The target is a dirigent protein from Adiantum capillus-veneris.

Target sequence: MPTSLEYYVHVGFALPSLGTLIAPIDSSGSTGTFGQTQLFAFNVTEGADPTSYSLGSMRGYTVQASSTADFHGVEVEVLTYDDGSLNGTISLQGLINAGTNEIAIVGGTGDFRSARGYAIITFLNSTATVALYHHQLFFL

Starting minibinder: SLLSYVLNKSFAIPELYDFAYKYLKENAEKYKDATTEEDYLKAYEETYEEFQKAQAAKKKKENQ

Structure prediction before any mutation:
Amino acid sequence: MPTSLEYYVHVGFALPSLGTLIAPIDSSGSTGTFGQTQLFAFNVTEGADPTSYSLGSMRGYTVQASSTADFHGVEVEVLTYDDGSLNGTISLQGLINAGTNEIAIVGGTGDFRSARGYAIITFLNSTATVALYHHQLFFL
Amino acid sequence: SLLSYVLNKSFAIPELYDFAYKYLKENAEKYKDATTEEDYLKAYEETYEEFQKAQAAKKKKENQ
Repeated sequence: MPTSLEYYVHVGFALPSLGTLIAPIDSSGSTGTFGQTQLFAFNVTEGADPTSYSLGSMRGYTVQASSTADFHGVEVEVLTYDDGSLNGTISLQGLINAGTNEIAIVGGTGDFRSARGYAIITFLNSTATVALYHHQLFFL
Repeated sequence: SLLSYVLNKSFAIPELYDFAYKYLKENAEKYKDATTEEDYLKAYEETYEEFQKAQAAKKKKENQ
């Protein structure tokens, strides 16, 4: 198992890449979108270019769990990863907010069995239809 | 509501979500008569344009 990995996540805004499963508890928006749950299935690539080698998919959900105006999402996700040499899944979870985020690597399957560590998540840019994120994983 | 609609569309980008909440609160008078989904979508598009301007200005300062 490697000491680190990095990849790019293509967050498409439309179905079936991203969608609201559970609407906010308060429809007025006065507490933001507290309770909103979005499901996702994103393409993951070696390079920032969307035509770069596809490593697999990032699947999961984020729950908005902030009682304030600022976004605080609890995110649970599983990366299906295959670079031709390493194959398996990586399980990640943590808190997502504005800025650079750190979330935990809590397990894996296949070549990533017993994986532990952390991931650094960076927003790079967006268009009207896709946001681009960089993930850098550090295994312990 | 307008705020809930815009925040729902901003969910995938926490930076945009935080920006949108502040922007719509500060510009509430501009959007007070918004009632249709077309009004809400337009408000989202304007919010996103302002976010992109803010992001571009931030990058210029970082490069100076």

All structures and binding outcomes here are computed predictions, and none was measured experimentally.

## Position 48

The first variant put phenylalanine in place of the binder's Tyr48, in helix 3, which had hydrogen-bonded to the target's Ser126 and Thr127 and rested against Thr127 and Ala128. Predicted affinity increased, and this became the template, the design used for further replacements. Phe48 lost the bonds but lay against all three residues, so the ring probably mattered more than the hydroxyl.

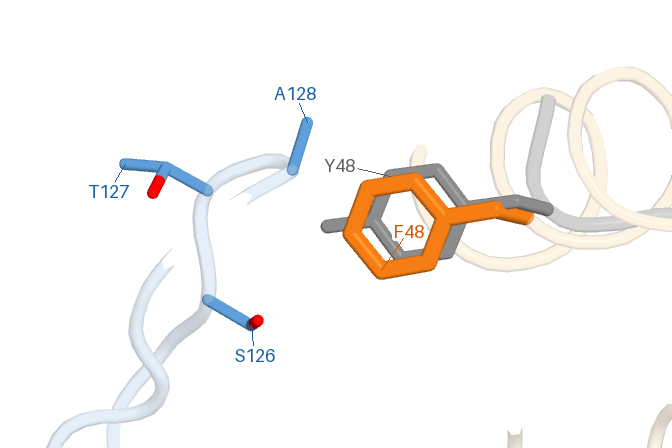
Phenylalanine (new, orange) in place of Tyr48 (old, gray), with target residues Ser126, Thr127 and Ala128 (blue). Here and below, any dashes link polar atoms that lie close in one sampled model; only those that persist from model to model count as bonds in the text.

## Position 7

Isoleucine went in place of Leu7, which lay in helix 1 against the target's Gly32. Against the template, it likely lost heavily on binding and was dropped. No reliable binding arrangement emerged, leaving no contacts to explain why.

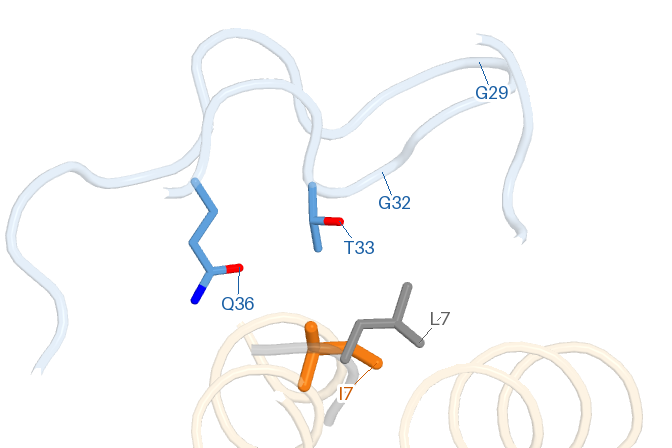
Isoleucine in place of Leu7, with the target's Gly32 and Thr33.

## Positions 7 and 12

Aspartate replaced Leu7, and isoleucine replaced Ala12, a loop residue that touched the target's Phe13 and bonded through its backbone to Tyr133. This binder was predicted to bind far less avidly than the template and was discarded. Its placement on the target was uncertain, and either replacement could have been responsible.

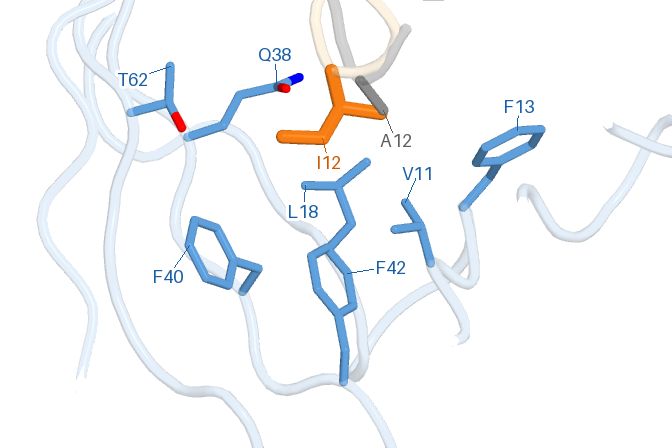
Isoleucine in place of Ala12, with the target's Val11, Phe13 and Leu18.

## Positions 7 and 51

Valine replaced Leu7, and tryptophan replaced Phe51, which met the target's Phe123 from helix 3. Predicted affinity was roughly maintained, and the template stayed. Val7 only grazed the target's Thr33, while Trp51 preserved the aromatic contact. Both may have been neutral, or a loss may have offset a gain.

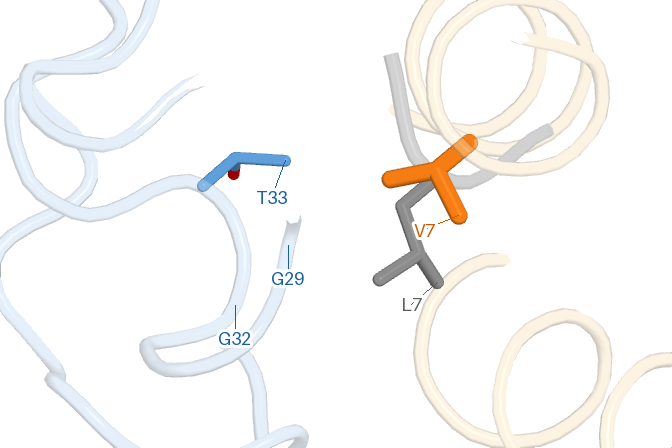
Valine in place of Leu7, with the target's Gly29, Gly32 and Thr33.

## Positions 3 and 18

Isoleucine replaced Leu3, in helix 1 beside the target's Gly29, and asparagine replaced Asp18, in helix 2 close to the target's Asp70 and bonded to its Phe71 backbone. The pair likely won on binding and became the template. Ile3 still met Gly29, while Asn18 kept the bond and settled against Ala69 and Asp70. Relief of repulsion between the aspartates is a plausible reason, though neither replacement was tested alone.

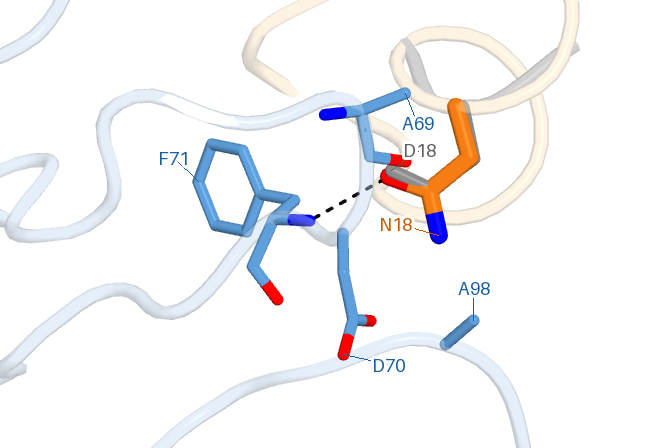
Asparagine in place of Asp18, with the target's Ala69, Asp70 and Phe71.

## Positions 21 and 44

Alanine replaced Tyr21, which reached from helix 2 to the target's Gly32, Thr68 and Ala69 and bonded to the Ser67 backbone. Phenylalanine replaced Tyr44, in helix 3, which touched the target's Ala128 and bonded to its backbone. The variant was expected to bind less avidly and was not kept. Ala21 scarcely reached Ala69, and Phe44 contacted the target's Phe13 instead of Ala128. Losing either tyrosine's anchorage could have hurt.

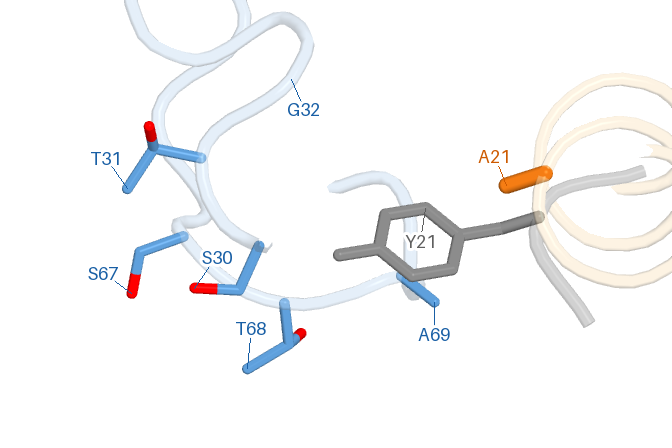
Alanine in place of Tyr21, with the target's Gly32, Ser67, Thr68 and Ala69.

## Position 21

Valine alone went in place of Tyr21, the bridge between the target's Gly32 and Ser67 loops. Predicted affinity decreased, so tyrosine stayed. Val21 merely brushed Ala69, apparently too short to span the loops and lacking a hydroxyl for their backbones.

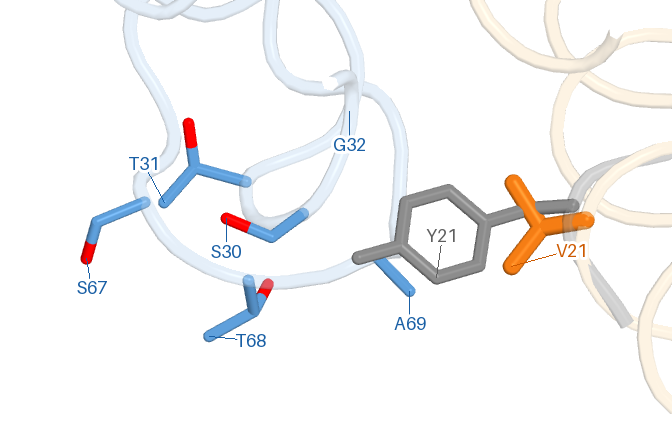
Valine in place of Tyr21, with the target's Gly32, Ser67 and Ala69.

## Positions 3 and 14

Phenylalanine replaced Ile3, beside the target's Gly29, and glutamate replaced Pro14, which opened helix 2 against the target's Phe71, Asn97 and Ala98. The pair likely lost by a wide margin on binding and was dropped. Phe3 still touched Gly29, and Glu14 even added contact with the target's Ile96 and a bond to Tyr133. Some binder contacts elsewhere disappeared. Burying a charge or losing proline's rigidity may have been costly, but Phe3 cannot be excluded.

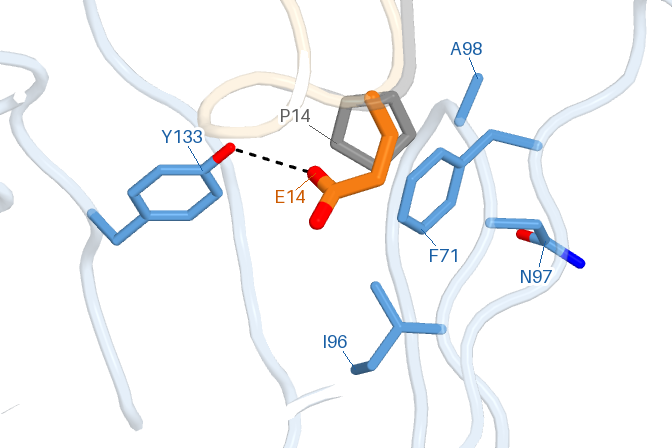
Glutamate in place of Pro14, with the target's Phe71, Ile96 and Tyr133.

## Position 51

Tryptophan alone went in place of Phe51, which in this template had no consistent target contact. The binder was predicted to bind more avidly and became the template. Trp51 reached the target's Phe123, suggesting that the larger ring closed a gap. The earlier tie had involved Val7 and a template in which Phe51 still made that contact.

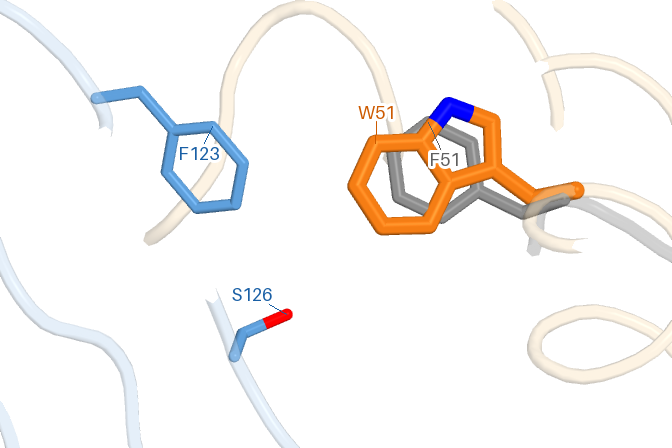
Tryptophan in place of Phe51, with the target's Phe123 and Ser126.

## Position 21 with Trp51

Valine again replaced Tyr21, now bonded to the target's Ser30 and Ser67 backbones and lying against Gly32, Thr68 and Ala69. Predicted affinity decreased, and the template stood. Val21 made firmer contact with Ala69 this time but reached nothing else, again pointing to a need for tyrosine's length and hydroxyl.

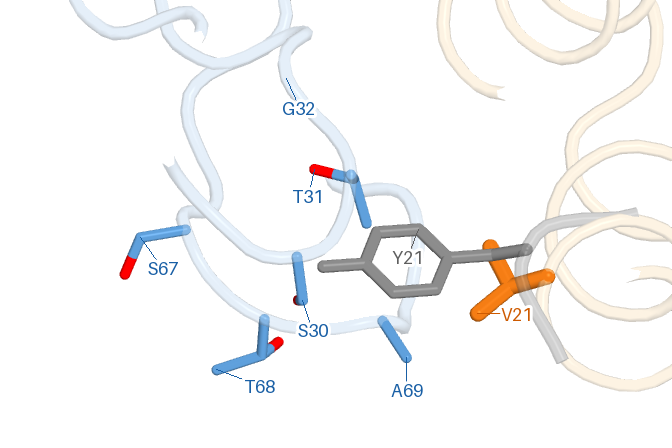
Valine in place of Tyr21, with the target's Ser30, Ser67 and Ala69.

## Positions 11 and 44

Alanine replaced Phe11, which sat in helix 1 among the target's Gln36, Gln38, Thr62, Gln64 and Phe71, and isoleucine replaced Tyr44, the partner of the target's Ala128. Against the template, the pair likely lost badly on binding and was discarded. Ala11 made only glancing contacts and Ile44 none that lasted. Removing both rings probably sacrificed too much buried surface.

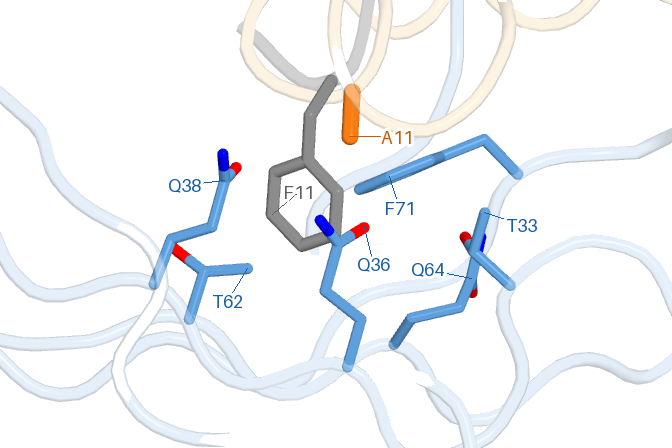
Alanine in place of Phe11, with the target's Gln36, Gln38 and Phe71.

## Positions 12 and 13

In the loop after helix 1, methionine replaced Ala12, which touched the target's Phe13 and bonded to Tyr133, and valine replaced Ile13, which touched the target's Phe13, Phe123 and Ala131. This binder was expected to bind more avidly and became the template. Met12 kept the backbone bond and extended to the target's Val11, Leu18, Phe40 and Phe42, while Val13 retained Phe13 and Phe123. Filling that hydrophobic patch probably helped, although valine's share is unknown.

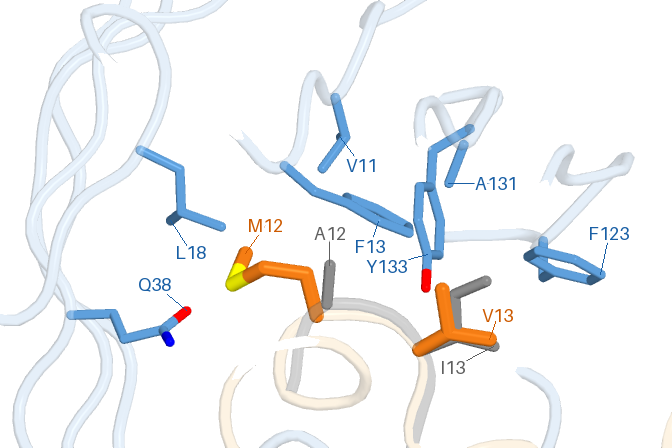
Methionine and valine in place of Ala12 and Ile13, with the target's Val11, Phe13, Leu18 and Phe123.

## Positions 12 and 13 again

Lysine replaced Met12 and serine replaced Val13, both of which lay against hydrophobic target side chains. Predicted affinity decreased sharply, and neither was kept. Lys12 touched only the target's Phe13 and Leu18 and lost the Tyr133 bond, while Ser13 just skimmed Tyr133. This greasy surface presumably offered little compensation for stripping water from charged or polar groups.

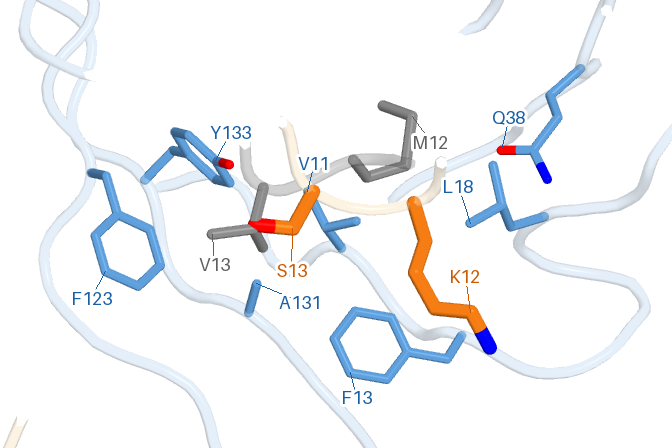
Lysine and serine in place of Met12 and Val13, with the target's Phe13, Leu18 and Tyr133.

## Position 8

Valine went in place of Asn8, which hydrogen-bonded from helix 1 to the target's Thr20, Gln36 and Gln38. It likely lost on binding, so asparagine stayed. Val8 leaned on the target's Pro24 and Gln36 but formed none of those bonds, suggesting that this polar patch preferred a polar partner.

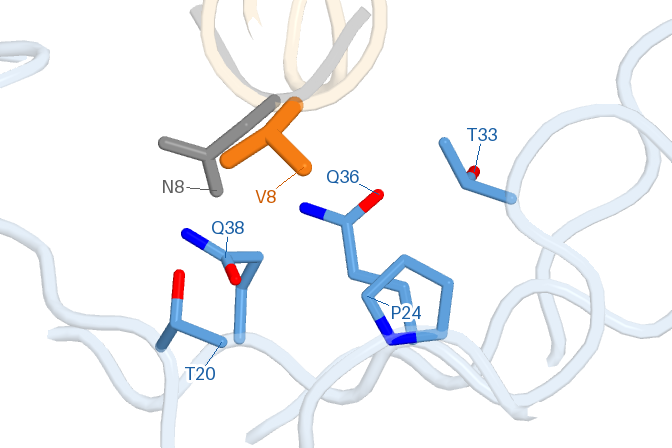
Valine in place of Asn8, with the target's Thr20, Pro24, Gln36 and Gln38.

## Positions 11 and 13

Tyrosine replaced Phe11, in its site around the target's Gln36 and Phe71, and glutamine replaced Val13, beside the target's Phe13 and Phe123. The variant was predicted to bind much less avidly and was dropped. Tyr11 kept the ring contacts and added bonds to the target's Gln36, Thr62 and Gln64 backbones, while Gln13 lost touch with the target's Phe13. Polarity at position 13 may again have been costly, though the buried hydroxyl could also have contributed.

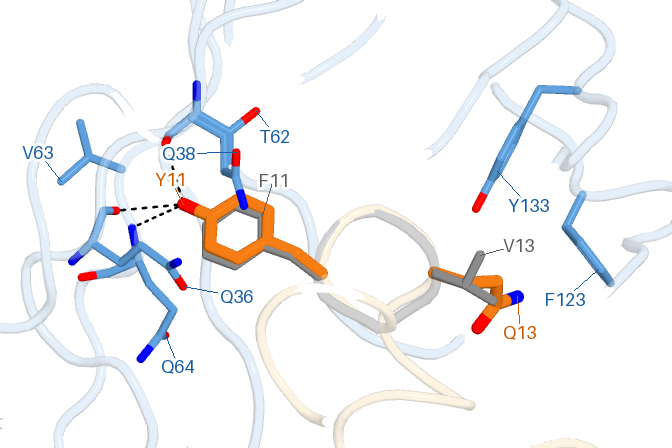
Tyrosine and glutamine in place of Phe11 and Val13, with the target's Gln36, Thr62, Gln64 and Phe123.

## Positions 44 and 52

In helix 3, glutamate replaced Tyr44, bonded to the target's Ala128 backbone, and methionine replaced Gln52, which only grazed the target's Ser126. Predicted affinity decreased steeply, and the template stayed. Met52 remained as marginal as glutamine, whereas Glu44 made no lasting contact, so losing tyrosine seems the likelier cause.

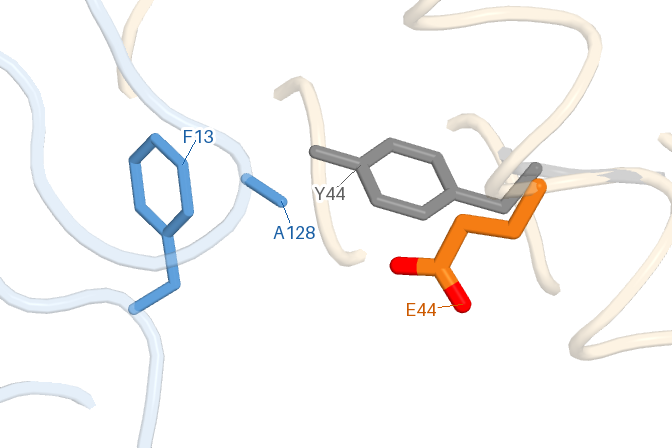
Glutamate in place of Tyr44, with the target's Phe13 and Ala128.

## What the target favors

The best design carried Ile3, Met12, Val13, Asn18, Phe48 and Trp51. It had a confidently modelled interface and was predicted to bind far better than the starting binder.

Final sequence: SLISYVLNKSFMVPELYNFAYKYLKENAEKYKDATTEEDYLKAYEETFEEWQKAQAAKKKKENQ

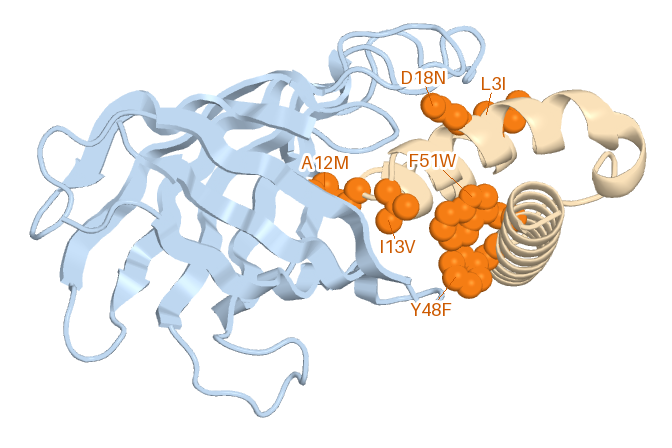
The final complex, with the target pale blue, the binder pale orange and side chains differing from the start as orange spheres.

The predictions favor a hydrophobic center on the binder: phenylalanine at 11 and proline at 14 against the target's Phe71, methionine at 12 reaching its Leu18, Phe40 and Phe42, and a small aliphatic residue at 13 beside its Phe13 and Phe123. From helix 3, they favor phenylalanine at 48 along the target's Ser126 to Ala128 and tryptophan at 51 on its Phe123.

Around that center, they favor asparagine at 8 for the target's Thr20, Gln36 and Gln38, a neutral amide at 18 near its Asp70, and tyrosines at 21 and 44 bonding to its loop backbones, though the evidence for 11 to 14, 18 and 44 came from paired replacements. The binder's Tyr17 also bonded to the target's Thr33 and Gln64 but was never varied.

The predictions argue against shortening Tyr21, removing the rings at 11 and 44, placing charged or polar side chains at 12 to 14, and putting isoleucine in place of Leu7. Extra hydrogen bonds alone were no guarantee of better predicted binding.